# Substitutions in a minibinder against the methyltransferase RsmD

The target was RsmD from Katanobacteria, a methyltransferase that modifies a guanine in 16S ribosomal RNA. The site lay in the C-terminal half of the sequence shown, where helices, loops and a strand offered a mixture of polar and hydrophobic groups.

Target sequence: MELRISGGIFKNKKIKVPESAKPVRDRVKLAIFSIIGEKIASAQCLDLFAGSGNLGLEALSRGALSCTFVDNDYYAIKAIKDNIENVNLENSENINTIKDESVKFISSQEKTFDIIFIDAPYDLPIKHIFKVLPEIMTNESIIVYFHGFKKGVNAESENKLLKIYDSRKYGITQVDFIKLSLLDI

Starting binder: RRRAERVLRQLMEAIIEEISKSLTPEKRAEALRLARAYVEKYASGDGTFEETILEFIEAVKRIAAQ

In silico complex, binder last:
């Protein structure tokens, strides 16, 4: 199945998908970026379980300022770098591709992100990342969390600083939109 | 832990700024002093990031209600 960037300045560019990745379908991707709307403009993005880089590349195509792609799989990192080169961004100062485990990456960061994409394999235990995610967020940051319908981690249960402010279902995929909840406590 | 101090400080300052319309100048100064104290507490290894910010929020709410 052929994966392509669905909108923005790189629309229709092919995305190489490593065997380990199960990228979000175009229909879901279009819907999610419509909801993100104007927040994408000049955003500093994190694609935390990047896989092919599908979500981060889409964000860049739609006007994000920067994207950091993180994945622990060697073949995912290779595919991400190939896909960045395919859109002529291999020399951009605003793109980082990092092979690392997610919690270790988050705990080593000194910067914050405006939009954080989380699309981990459904069978990977990731609840621990929700305990540390506020450490890389501002009060304007959002998390876009993809998981199986009725199967994912409840971010609010893992960290009182996190609030799910919108949730959408697309077939067997559920997407939670999460922010810091500092003044609602 | 030290890497998160900057973010913690930034979040506390954002909280104070968000409620600043409901604070007198004296209460705002107290909230800022409190923020510094909580950051120092966290920096010394006392409390998690979540615990520190939650305790600060509760303390600021108390100041605002006085």

All structures and binding outcomes here were computed predictions, with no affinity measurements behind them.

The 66-residue binder faced the site with its N-terminal loop and helices 1 and 3. Below, residues numbered above 100 belong to the target and all others to the binder. Each candidate was built on and compared with the current lead, initially the starting binder, and its substitutions were kept only if it ranked higher.

## Candidate 1: p.Ala14Tyr

The substitution p.Ala14Tyr was predicted to stabilize the complex and gave a new lead. In helix 1, alanine had only grazed target Asn139, whereas tyrosine packed against Asn139, Leu182 and Leu183. The ring probably covered hydrophobic surface beyond a methyl group's reach.

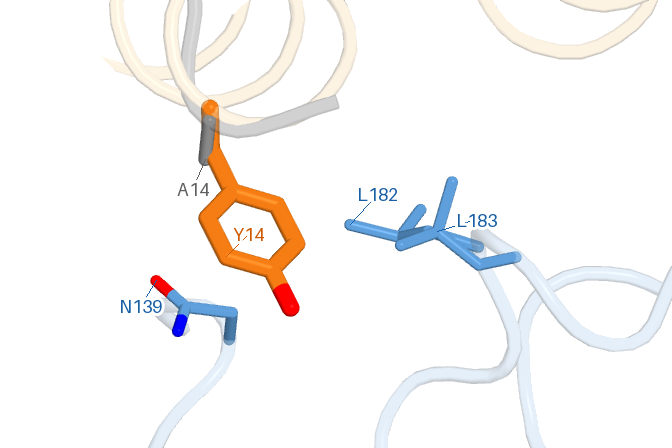
Close-up of p.Ala14Tyr beside target Asn139, Leu182 and Leu183, with the old side chain gray, the new one orange and target residues blue. These views use one predicted model apiece and draw its polar contacts as dashes; only those that persist from model to model count as bonds in the text.

## Candidate 2: p.Leu54Val/p.Ile57Thr

This helix 3 pair was predicted to be neutral and was not kept. Val54 retained target Ile185 but lost Lys160 and Leu161, while Thr57 only brushed Leu182, which isoleucine had packed against. New contacts, from Leu11 to Leu182 and from Lys61 to the Leu183 backbone, may have compensated.

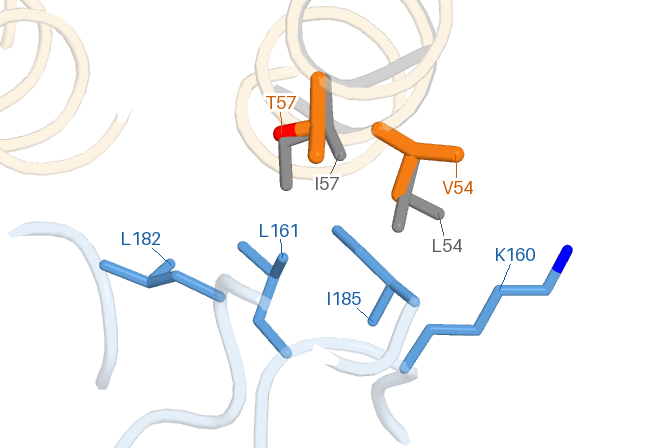
The p.Leu54Val/p.Ile57Thr pair with target Lys160, Leu161, Leu182 and Ile185.

## Candidate 3: p.Arg3Gln/p.Tyr14Phe/p.Glu18His/p.Glu50Ala

The candidate ranked far lower and could not be placed reliably on the target. Arg3 and Glu50 had hydrogen-bonded to the backbone of Ser108 and Lys160, respectively, while Tyr14 and Glu18 had packed on Leu183. With changes spread across the interface, no single cause could be assigned.

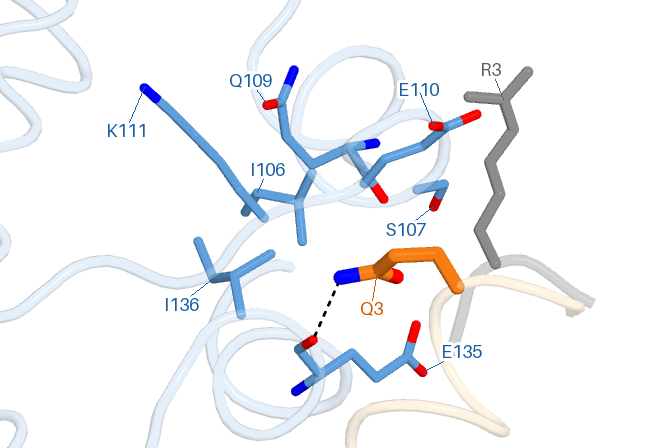
The p.Arg3Gln substitution near target Ser107, Glu110 and Glu135.

## Candidate 4: p.Leu11Val/p.Glu18Ala/p.Phe49Leu/p.Ile53Ser

These substitutions were predicted to be strongly deleterious, leaving the binding mode uncertain. Each shrank a packing side chain: Leu11 had met target Thr138 and Leu180, Glu18 had met Leu183, and Phe49 and Ile53 had shared Leu161. The combined loss of buried surface was a plausible cause.

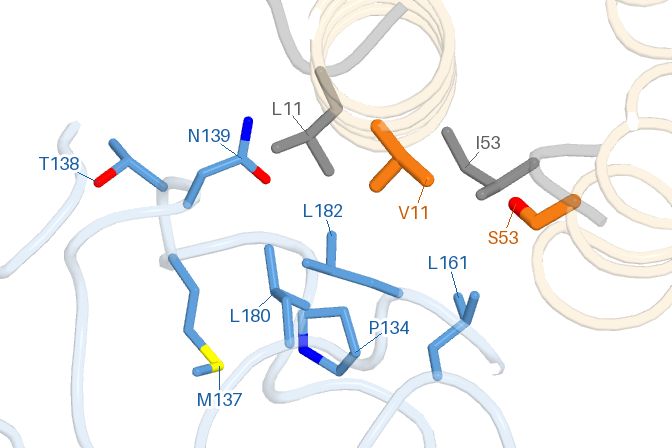
The p.Leu11Val/p.Ile53Ser substitutions with target Thr138, Leu161 and Leu180.

## Candidate 5: p.Ala4Leu/p.Glu50Leu

A much lower rank followed p.Ala4Leu/p.Glu50Leu, with no dependable pose. Ala4, in the N-terminal loop, had rested against target Glu135, where leucine may have been too bulky. Glu50 had packed along Asn159 to Leu161 and bonded to the Lys160 backbone, which a leucine side chain could not do.

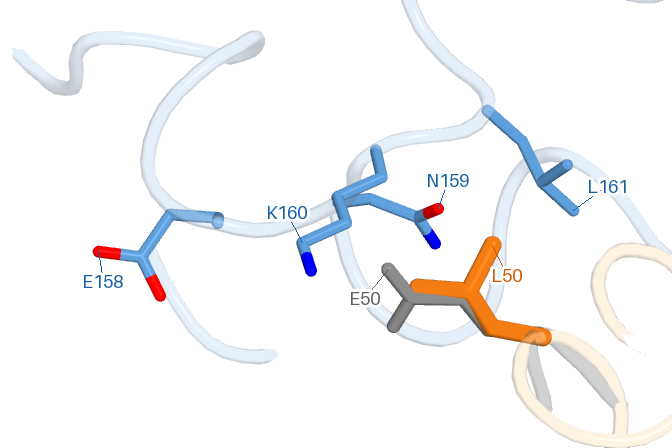
The p.Glu50Leu substitution, laid onto the earlier design's pose, beside target Asn159, Lys160 and Leu161.

## Candidate 6: p.Leu11Val/p.Phe49His

This pair was predicted to destabilize the complex severely, and its placement was unresolved. Valine shortened the side chain that had reached target Thr138 and Leu180. Histidine put a more polar ring where Phe49 had covered Pro134, Glu135 and Leu161. Either could have weakened the hydrophobic packing.

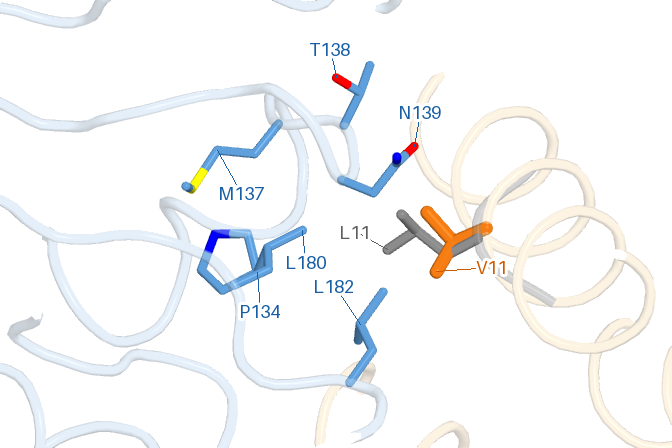
The p.Leu11Val substitution, laid onto the earlier design's pose, near target Thr138, Leu180 and Leu182.

## Candidate 7: p.Val7Lys/p.Phe49His

With p.Val7Lys/p.Phe49His, the design ranked far lower and lacked a trustworthy pose. Val7, in helix 1, had fitted against target Thr112 and Glu135. Lysine might have paired with that glutamate, but its length perhaps suited the space poorly. The accompanying loss of Phe49 obscured its effect.

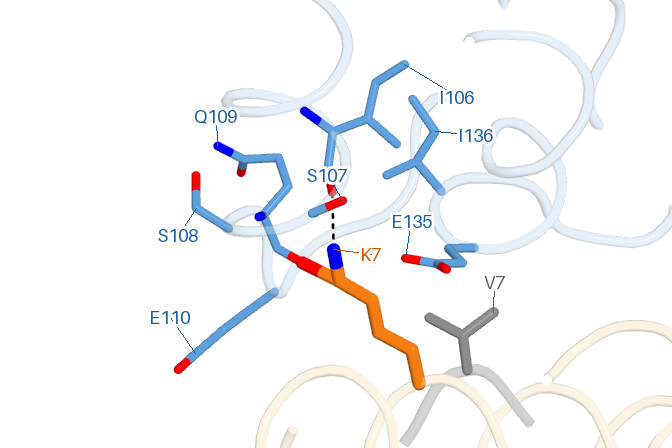
The p.Val7Lys substitution near target Glu110 and Glu135.

## Candidate 8: p.Gln10Glu/p.Leu11Gln

The pair was predicted to be beneficial and became the current lead. Leu11 had packed on target Thr138 and Leu180. Gln11 packed on Leu180 and Leu182 and also hydrogen-bonded to the backbone of Pro134 and Met137, suggesting that its amide satisfied polar groups leucine could not. Tyr14 gained a hydrogen bond to Asn139 but lost its Leu182 contact. Neither residue at position 10 touched the target consistently, although an indirect effect remained possible.

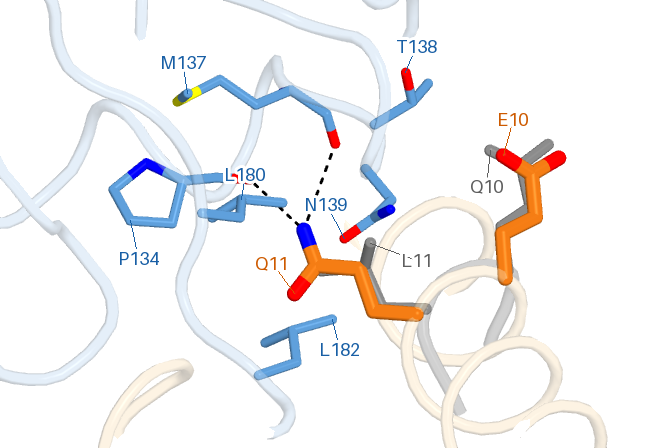
The p.Gln10Glu/p.Leu11Gln pair with target Pro134, Met137, Leu180 and Leu182.

## Candidate 9: p.Arg6Glu/p.Gln11His/p.Ile15Leu/p.Leu54Met

This set was predicted to be highly deleterious and yielded no reliable complex. It reversed the charge of Arg6, which had bonded to the target Glu110 backbone, and replaced the Gln11 amide with a rigid ring. It also reshaped residues packing on Leu182 (Ile15) and on Lys160, Leu161 and Ile185 (Leu54). Disrupted hydrogen bonding was one possible explanation.

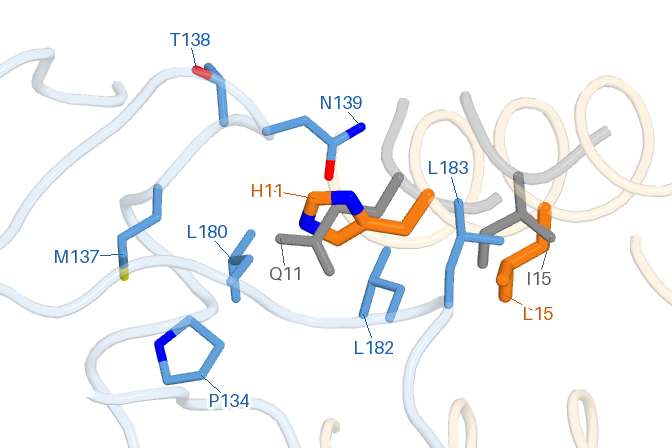
The p.Gln11His/p.Ile15Leu substitutions near target Pro134, Met137 and Leu182.

## Candidate 10: p.Gln11Trp/p.Glu18Leu

The design fell far below the current lead with p.Gln11Trp/p.Glu18Leu, and its pose was uncertain. Tryptophan may have been too large for the space where glutamine met the Pro134 and Met137 backbone. Leucine seemed chemically compatible with Leu183, the partner of Glu18, but was not tested alone.

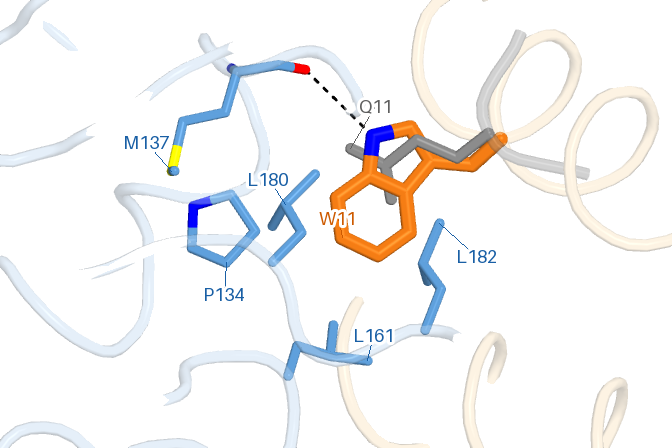
The p.Gln11Trp substitution among target Pro134, Met137, Leu180 and Leu182.

## Candidate 11: p.Arg3His/p.Ile53Val

These substitutions ranked higher and were carried forward. Arg3 had formed a salt bridge with target Glu135 and bonded to the Ser107 backbone. His3 hydrogen-bonded to Glu135 and to the backbone of Ile106, Ser107 and Gln109, while the smaller Val53 preserved packing on Leu161. The richer polar network may have helped, though the two effects were not separated.

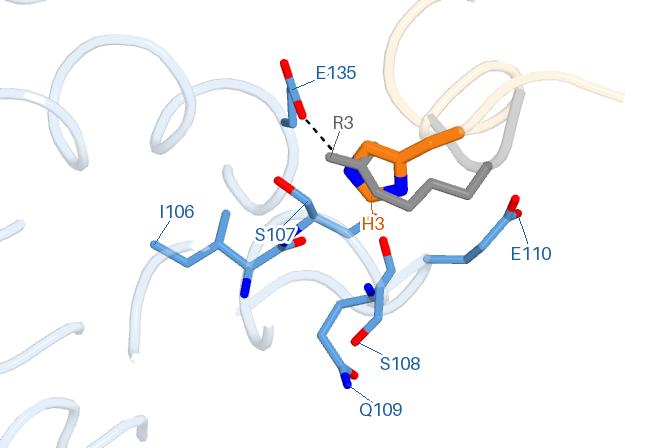
The p.Arg3His substitution with target Ile106, Ser107, Gln109 and Glu135.

## Candidate 12: p.Val7Met/p.Tyr14Lys

Marked destabilization was predicted for this pair, without a convincing pose. Methionine lengthened the compact side chain facing target Thr112 and Glu135. Lysine replaced the ring that had bonded to Asn139 and covered Leu182 and Leu183, potentially putting a charge against hydrophobic surface.

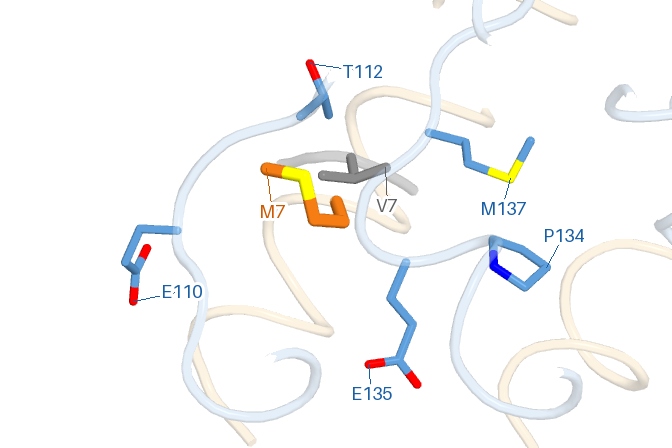
The p.Val7Met substitution near target Thr112 and Glu135.

## Candidate 13: p.Glu50Tyr/p.Lys61Arg

This helix 3 pair ranked lower. Tyr50 kept the hydrogen bond to the target Lys160 backbone and added packing on that residue. Arg61 bonded to the Leu183 backbone as well as that of Ile185. However, Phe49 lost Leu161 and His3 lost its bond to Gln109, so local gains may have cost fit elsewhere.

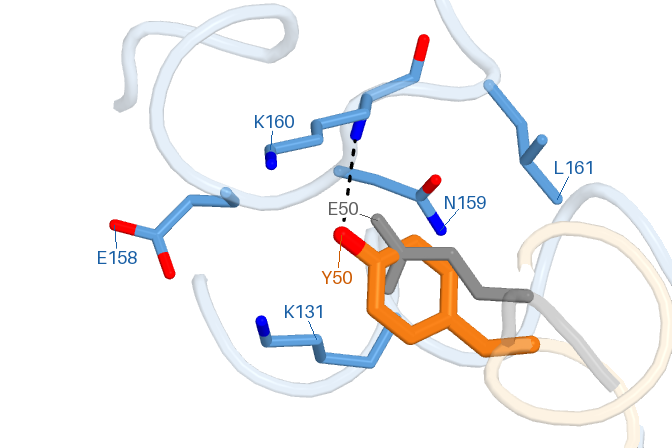
The p.Glu50Tyr substitution beside target Asn159, Lys160 and Leu161.

## Candidate 14: p.Val7Asp/p.Ile57Leu

A strongly deleterious effect was predicted for p.Val7Asp/p.Ile57Leu, with no settled placement. Aspartate brought negative charge to a position facing target Glu135, inviting repulsion. Leucine altered the branching of the side chain that had packed on Leu182, which could also have mattered.

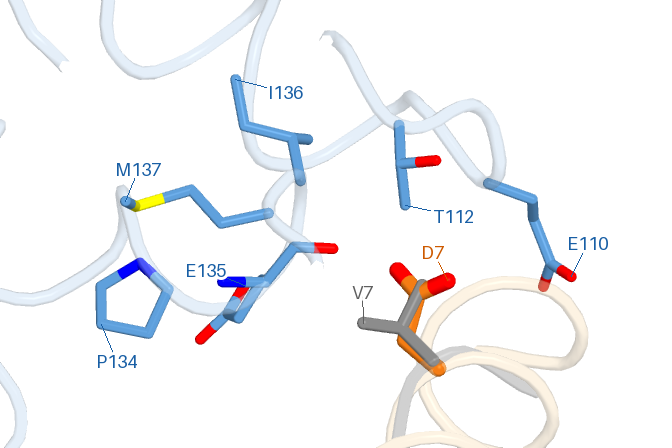
The p.Val7Asp substitution, laid onto the earlier design's pose, near target Glu110, Thr112 and Glu135.

## Candidate 15: p.Arg2Lys/p.Tyr14Met

The candidate ranked much lower. Position 2 had no persistent target contact with either residue. Met14 still packed on Asn139 and Leu182 but lost Leu183 and the hydrogen bond to Asn139. His3 also lost its bond to Gln109, and Gln11 its packing on Leu180. Tyrosine's broad ring probably supported the interface better than a flexible chain.

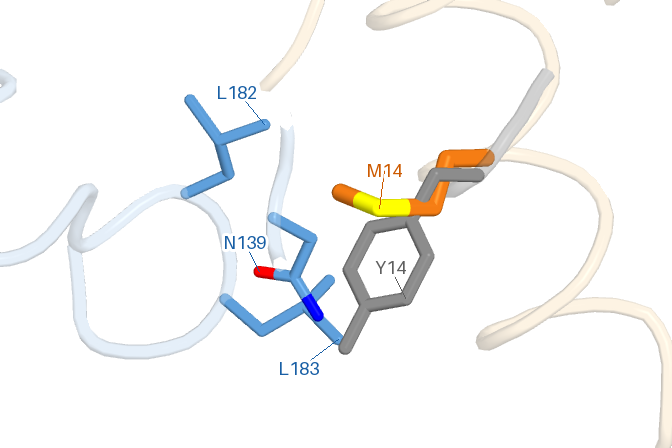
The p.Tyr14Met substitution with target Asn139, Leu182 and Leu183.

## Candidate 16: p.His3Arg/p.Glu5Leu/p.Ile15Val/p.Leu54Val

Together these were predicted to stabilize the complex, making a new lead. The restored Arg3 traded histidine's hydrogen-bond network for a salt bridge with target Glu110 and packing on Ser108. Position 5 remained without steady contacts, and Val15 kept Leu182. Val54 retained Lys160 and Ile185 but lost Leu161, while Ile57 gained Ile185. The contacts did not clearly explain the gain.

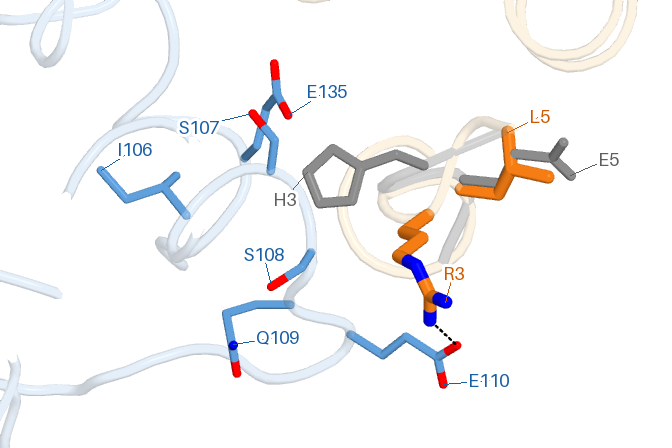
The p.His3Arg/p.Glu5Leu substitutions with target Ser108, Glu110 and Glu135.

## Candidate 17: p.Ile19Leu/p.Asp46Glu

The predicted effect was neutral, so the current lead stayed. Neither position 19, in helix 1, nor position 46, in a loop, held a lasting target contact before or after these conservative substitutions.

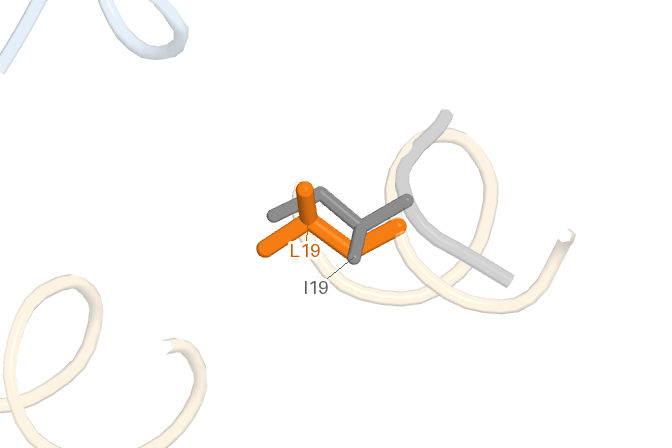
The p.Ile19Leu substitution, with no target residue close enough to be drawn.

## The final design

Candidate 16 was the best overall, ranking far above the start with a confidently predicted interface. Its net changes were p.Glu5Leu/p.Gln10Glu/p.Leu11Gln/p.Ala14Tyr/p.Ile15Val/p.Ile53Val/p.Leu54Val.

Final binder: RRRALRVLREQMEYVIEEISKSLTPEKRAEALRLARAYVEKYASGDGTFEETVVEFIEAVKRIAAQ

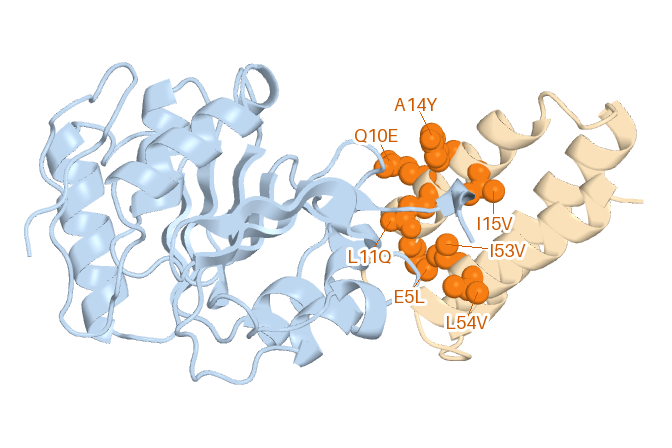
The whole final complex, with the target pale blue, the binder pale orange and side chains that differ from the start as orange spheres.

## What the target wanted from a binder

The predictions favored tyrosine at binder position 14, covering target Asn139, Leu182 and Leu183; this was the only substitution tested alone. At position 11 they favored glutamine, which combined backbone hydrogen bonds with packing on Leu180 and Leu182. Near the acidic Glu110 and Glu135, leads carried a hydrogen-bond donor at position 3 (arginine or histidine), Arg6, and compact Ala4 and Val7.

Along helix 3, the favored pattern was aromatic Phe49 against Pro134 and Leu161, hydrophobic Ile57 against Leu182, and polar Glu50 and Lys61 bonding to the target backbone. Valine sufficed for packing at positions 15, 53 and 54.

The predictions argued against charged or longer residues at position 7, rings or valine at 11, replacing Tyr14 or Phe49, and shrinking several packing residues at once. These warnings all came from combined substitutions, so they applied less certainly to any one residue.